Nanobody variants against a Pseudomonas VapC family toxin

The nanobody covers a surface formed by the N-terminus, helical segments and a loop near the C-terminus of its target, a type II toxin-antitoxin system VapC family toxin from an unclassified Pseudomonas. Exposed hydrophobic side chains lie there among acidic and basic ones. Nothing here was measured experimentally: structures and outcomes alike are computational predictions.

Target sequence: MVRSLFDTNILIDHLSGRPLAEQVIHAAHRPMISLITYMEVLVGAGDAKEADTLRHWMGQQFEVVPVSLDIAHEAVLLRQQRRIKLPDAIIWASARLAGAVLVTRNTKDFPETELGVRVQYHL

Starting nanobody sequence: QLQLVESGGGLVQAGGSLRLSCTASGSRLLMGWFRQGPGKEREFVAVINWNEGETYYVDSVKGRFTISRDNAKNTLYLQMNSLKSEDTAVYYCAAEARLGSSVYRYWGKGTRVTVSS

Residues are numbered sequentially along each chain, without an antibody numbering scheme. In the starting model, binder L30, F34, V47 and E96 surround target L115, binder residues 54 to 56 run alongside target V2, and the nanobody's CDR3 loop reaches the helices bearing target E74, R96 and L97. Each mutant is made from, and compared with, the best design so far, called the template.

1. The change S102→Y ranks far worse than the starting design. Binder S102 only grazes target E74 and L77, whereas the tyrosine lies against target H73 and L77. The added contact does not explain the result, although a large ring may be difficult to accommodate without disturbing CDR3. The starting design remains the template.

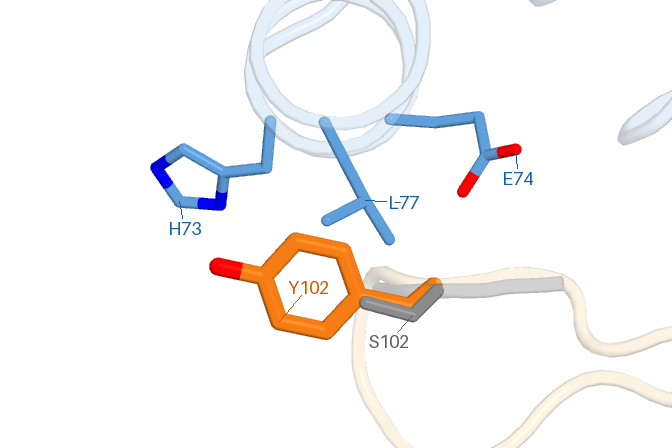
S102→Y beside target H73, E74 and L77, with the old side chain in gray, the new in orange and target residues in blue. Only one of the repeated predictions is pictured each time, with dashes for its possible hydrogen bonds; the discussion ignores those that don't recur across predictions.

2. L30→I is predicted to be strongly deleterious and is not retained. Isoleucine touches target G99 and L115 just as leucine does, but binder E96 no longer rests against L115. The two side chains have the same size, so moving the branch closer to the backbone may be enough to unsettle the fit around that target leucine.

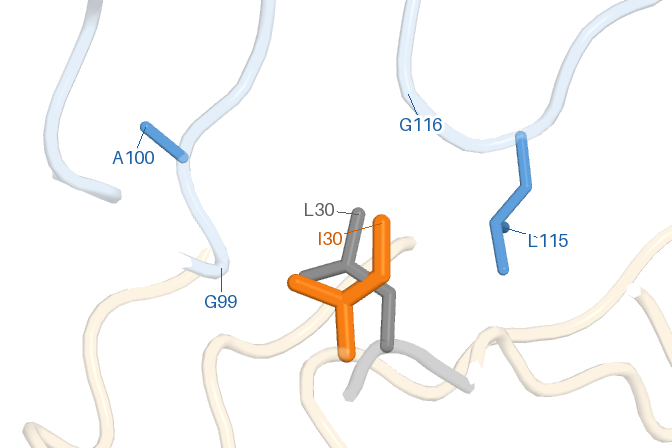
L30→I with target G99, A100, L115 and G116.

3. The double mutant E54→N + S101→T ranks far worse. In the template, binder E54 contacts target M1 and V2, hydrogen bonds to H29 and forms a salt bridge with R30, while binder S101 hydrogen bonds to target D70 and H73. Asparagine is shorter than glutamate and uncharged, and threonine adds a methyl group beside the hydroxyl. The mutant cannot be placed reliably on the target, and either change could be responsible.

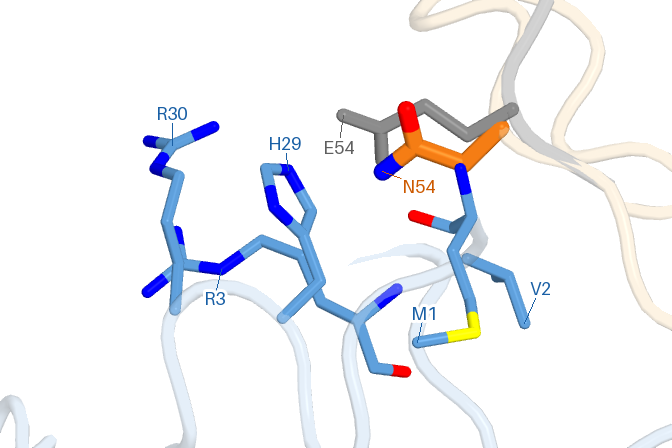
E54→N laid onto the template's pose, near target M1, V2, H29 and R30.

4. Y56→F + E96→Y is predicted to be very harmful. Binder Y56 ordinarily lies against target V2 and R118. Binder E96 forms a salt bridge with target R96, touches L115 and hydrogen bonds to the G116 backbone, although it also sits near the like-charged target E114. Exchanging this carboxylate for a bulky ring is a plausible cause, but the mutant's binding mode is uncertain and the changes are not separated.

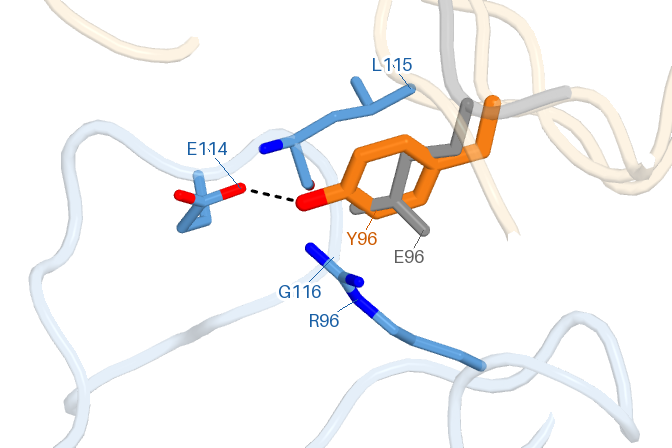
E96→Y among target R96, E114, L115 and G116.

5. With Y56→F + S101→D, the design ranks far worse. Phenylalanine preserves the contacts with target V2 and R118. Aspartate still touches target H73, but gives up the serine's hydrogen bonds to D70 and H73 and brings a negative charge close to D70. Repulsion is a reasonable inference, though a cost from removing the tyrosine hydroxyl cannot be excluded.

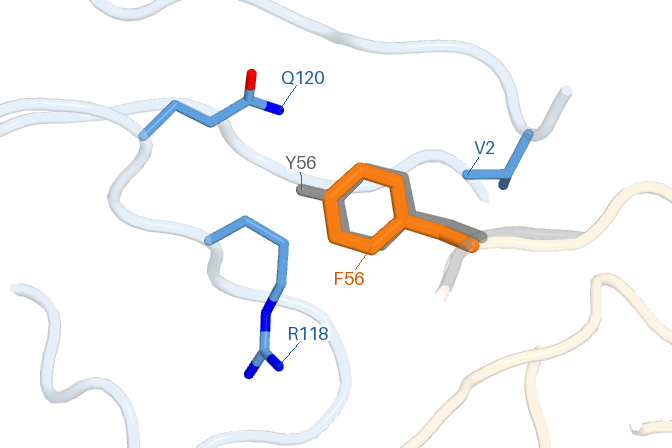
Y56→F next to target V2, R118 and Q120.

6. The pair S102→T + R105→K is predicted to be deleterious. Threonine settles against target L77, which serine scarcely reaches, and the neighboring binder S101 trades its hydrogen bond to target D70 for simple contact. Lysine reproduces the arginine's salt bridge with target E114 and its proximity to the positive target R82. The contacts therefore differ little and give no firm basis for blaming either change.

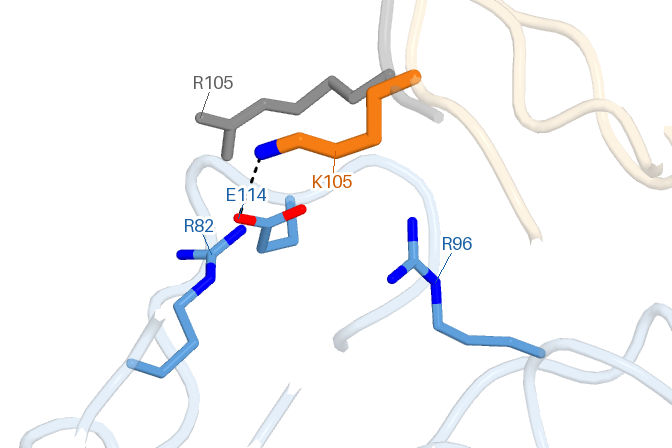
R105→K with target R82, R96 and E114.

7. Mutant L30→T + T55→F ranks far worse than the template. Binder L30 offers a hydrophobic surface to target G99 and L115, which the smaller, more polar threonine would probably cover less well. Binder T55 pairs with target V2 through a backbone hydrogen bond, which a phenyl ring could disturb indirectly. No dependable model of the complex emerges, so both explanations remain conjecture.

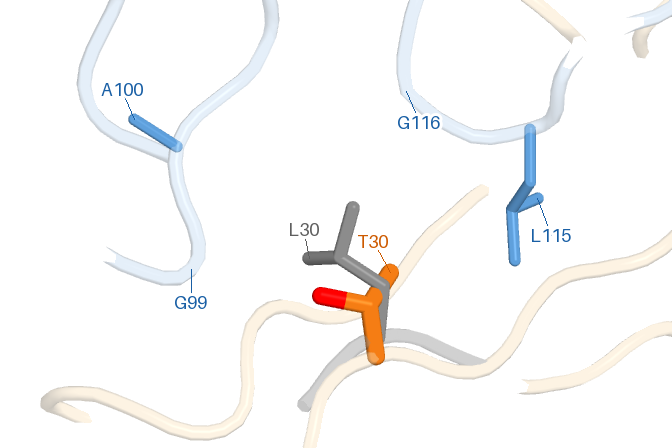
L30→T superimposed on the template's pose, with target G99, A100, L115 and G116.

8. Combining L30→D + Y56→A is predicted to be severely harmful. The mutant's position on the target is unresolved, but the template suggests possible costs. Aspartate would put a charge where leucine meets target G99 and L115, and alanine would remove the ring that covers target V2 and R118.

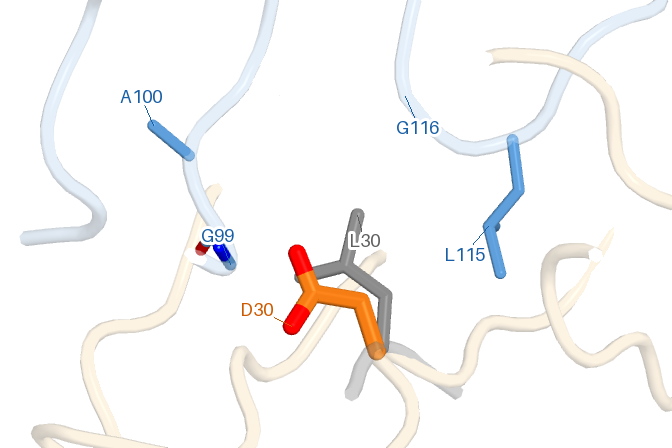
L30→D placed in the template's pose, beside target G99, A100, L115 and G116.

9. The single change E96→T ranks far worse, leaving the starting design as the template. Threonine is neutral and short, so it cannot form the salt bridge with target R96 and may not reach L115 or the G116 backbone. No reliable bound arrangement is obtained. This mutant isolates binder position 96 and, consistent with mutant 4, suggests that the glutamate's charge and reach outweigh its proximity to target E114.

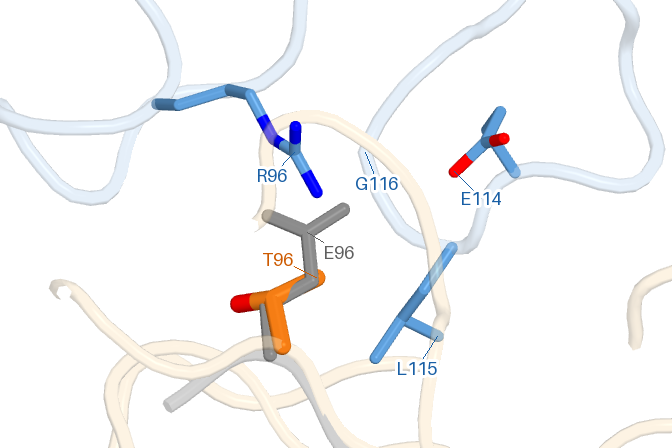
E96→T laid onto the template's pose, among target R96, E114, L115 and G116.

10. L29→I + V103→I is predicted to be beneficial, and this mutant becomes the template. Binder residue 29 stays peripheral, brushing target R96 and G99 instead of R96 and L97. Binder I103 keeps the backbone hydrogen bond to target E74 and the packing against E74, R96 and L97, where its extra carbon may improve the fit. Elsewhere, binder R105 gains a hydrogen bond to the target T113 backbone, while binder S101 loses those to target D70 and H73. Neither change can be credited alone.

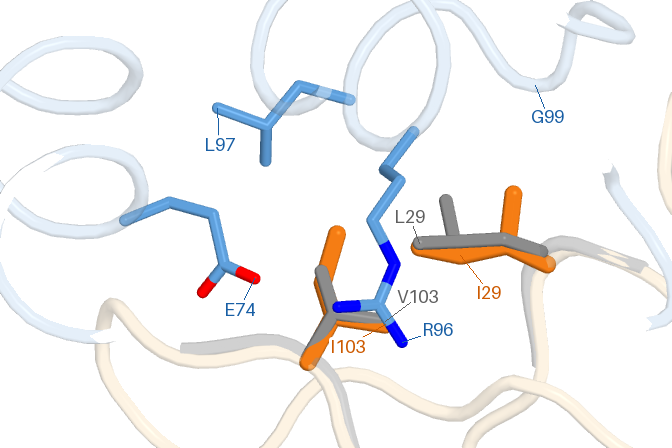
L29→I + V103→I with target E74, R96, L97 and G99.

11. G100→P ranks worse than the new template and is not carried forward. Neither residue makes lasting contact with the target, yet interactions disappear elsewhere: the salt bridge from binder E54 to target R30, and the hydrogen bonds from binder Y56 to target Q120 and from binder E96 to the target G116 backbone. Proline restricts a backbone that glycine leaves flexible, so it may reshape CDR3 and shift the whole nanobody.

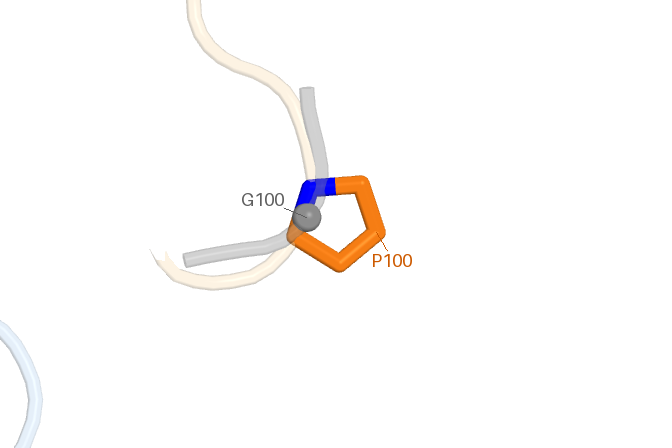
G100→P, with no target residue near enough to be drawn.

12. The combination E54→A + I103→K is predicted to be highly deleterious. Alanine still touches target M1 and V2 but forfeits the polar interactions with H29 and R30. Lysine makes no stable contact, leaving the target patch of E74, R96 and L97 that isoleucine occupies, perhaps because R96 repels it. Binder F44 and E96 gain contacts with target L115 as binder A94 loses its own, and the binder A97 backbone bonds to target R96. These rearrangements evidently do not compensate.

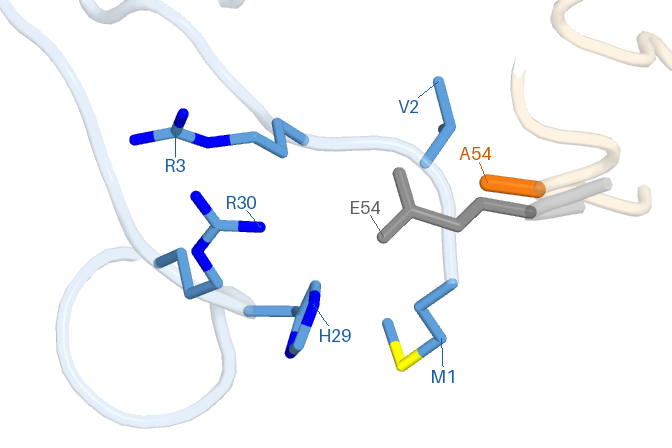
E54→A near target M1, V2, R3, H29 and R30.

13. S102→N + I103→R ranks far worse, and the template is unchanged. Binder S102 has only marginal contact with target E74 and L77, whereas I103 is well seated on E74, R96 and L97. The mutant has no trustworthy docked position. As in mutant 12, a long cation may suit the neighborhood of target R96 poorly, although in both cases a second change confounds the interpretation.

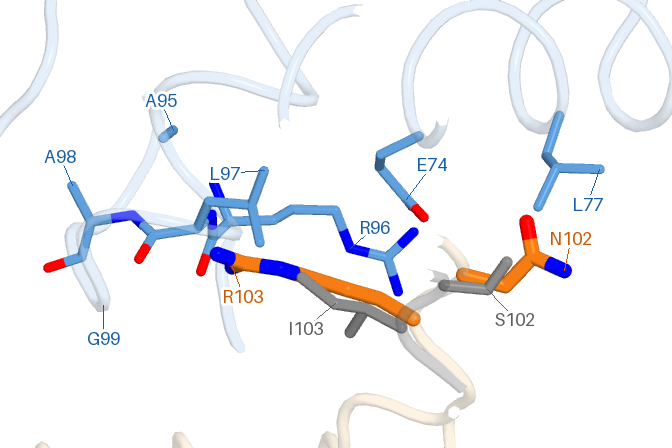
S102→N + I103→R overlaid on the template's pose, with target E74, L77, R96 and L97 among the residues drawn.

14. The mutant M31→A + Y104→Q ranks better and replaces the template. Binder residue 31 only skims target L115, before and after, while residue 104 exchanges a glancing contact with target R96 for one with Q81. Binder R98 also ceases to rest on target L97. The contacts do not account for the gain; smaller side chains might let CDR3 settle more easily, but the contribution of each is unknown.

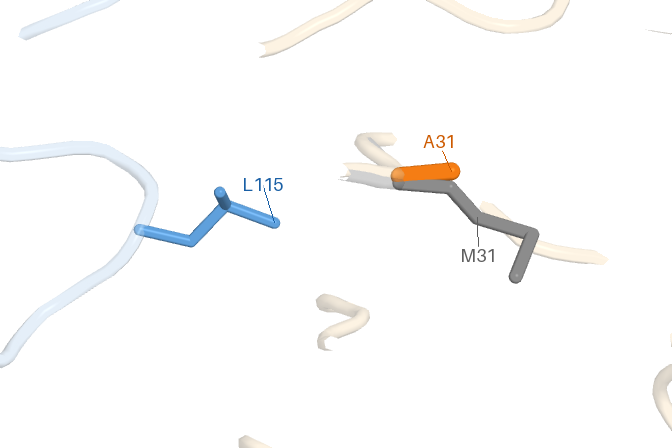
M31→A beside target L115.

15. On its own, R105→Q is predicted to be helpful, and it is carried forward. The arginine forms a salt bridge with target E114 but lies close to the like-charged target R82. Glutamine loses the attraction and the repulsion together, keeps the packing against E114 and the hydrogen bond to the T113 backbone, and now touches target L115 and hydrogen bonds to its backbone. Binder E96 loses its bond to target G116. A neutral amide thus appears to suit this target loop better than a cation.

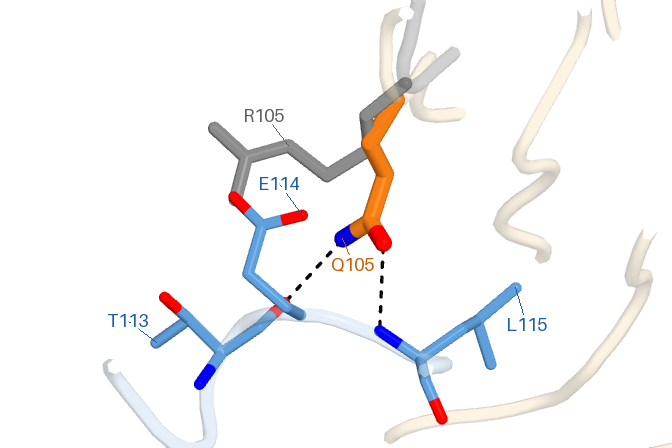
R105→Q against target T113, E114 and L115.

16. N49→Q + S102→G is predicted to be neutral, and the template stays as it is. Binder N49 hydrogen bonds to the backbone of target G99, whereas the longer glutamine simply leans on that residue. Glycine at 102 remains as marginal to target E74 and L77 as serine. Unless the effects cancel, neither that hydrogen bond nor the serine hydroxyl seems essential.

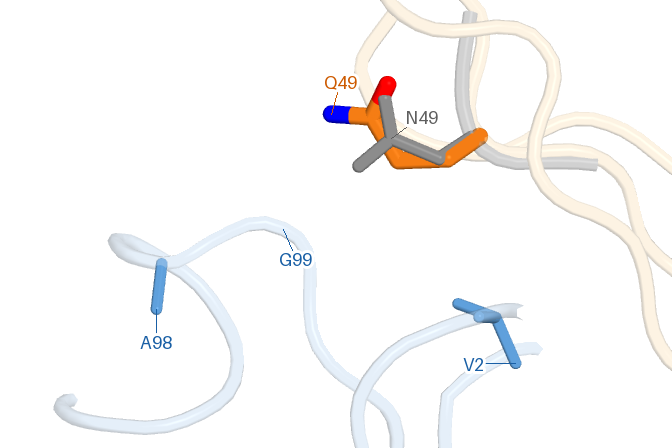
N49→Q near target V2, A98 and G99.

The best design overall is mutant 15, which carries L29→I + M31→A + V103→I + Y104→Q + R105→Q. It ranks far better than the starting nanobody, and its interface is modelled with confidence.

Final sequence: QLQLVESGGGLVQAGGSLRLSCTASGSRILAGWFRQGPGKEREFVAVINWNEGETYYVDSVKGRFTISRDNAKNTLYLQMNSLKSEDTAVYYCAAEARLGSSIQQYWGKGTRVTVSS

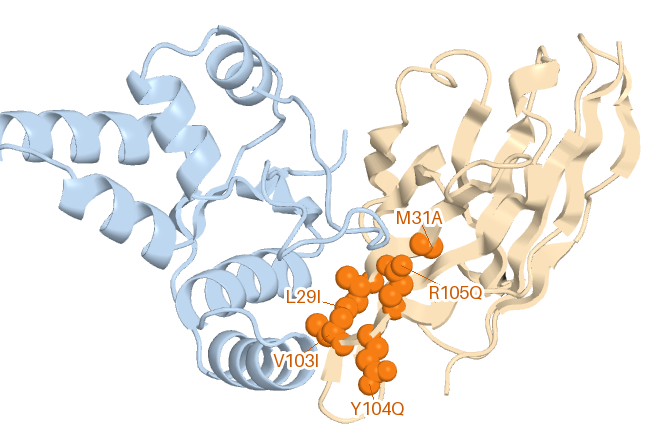
The final complex, with the target in pale blue, the binder in pale orange and side chains that differ from the start as orange spheres.

The predictions favor a binder that encloses target L115 with hydrophobic side chains, here L30, F34, V47 and A94, with leucine preferred even over isoleucine at 30. They favor glutamate at binder 96, paired with target R96, and glutamine at 105, bonded to the backbone of target T113 and L115, while binder W107 rests on T113. An aliphatic residue at binder 103 appears to suit target E74, R96 and L97. At the target's N-terminus, the best design retains binder E54, the backbone pairing of T55 and the ring of Y56, which joins binder F44 on target R118, although none of these is tested alone. Smaller residues at binder 31 and 104 are favored as a pair.

The predictions argue against tyrosine at binder 102, proline at 100 and loss of the carboxylate at 96. Less certainly, because the evidence comes from double mutants, they also disfavor polar residues at binder 30, positive charges at 103 and an acid at 101 beside target D70.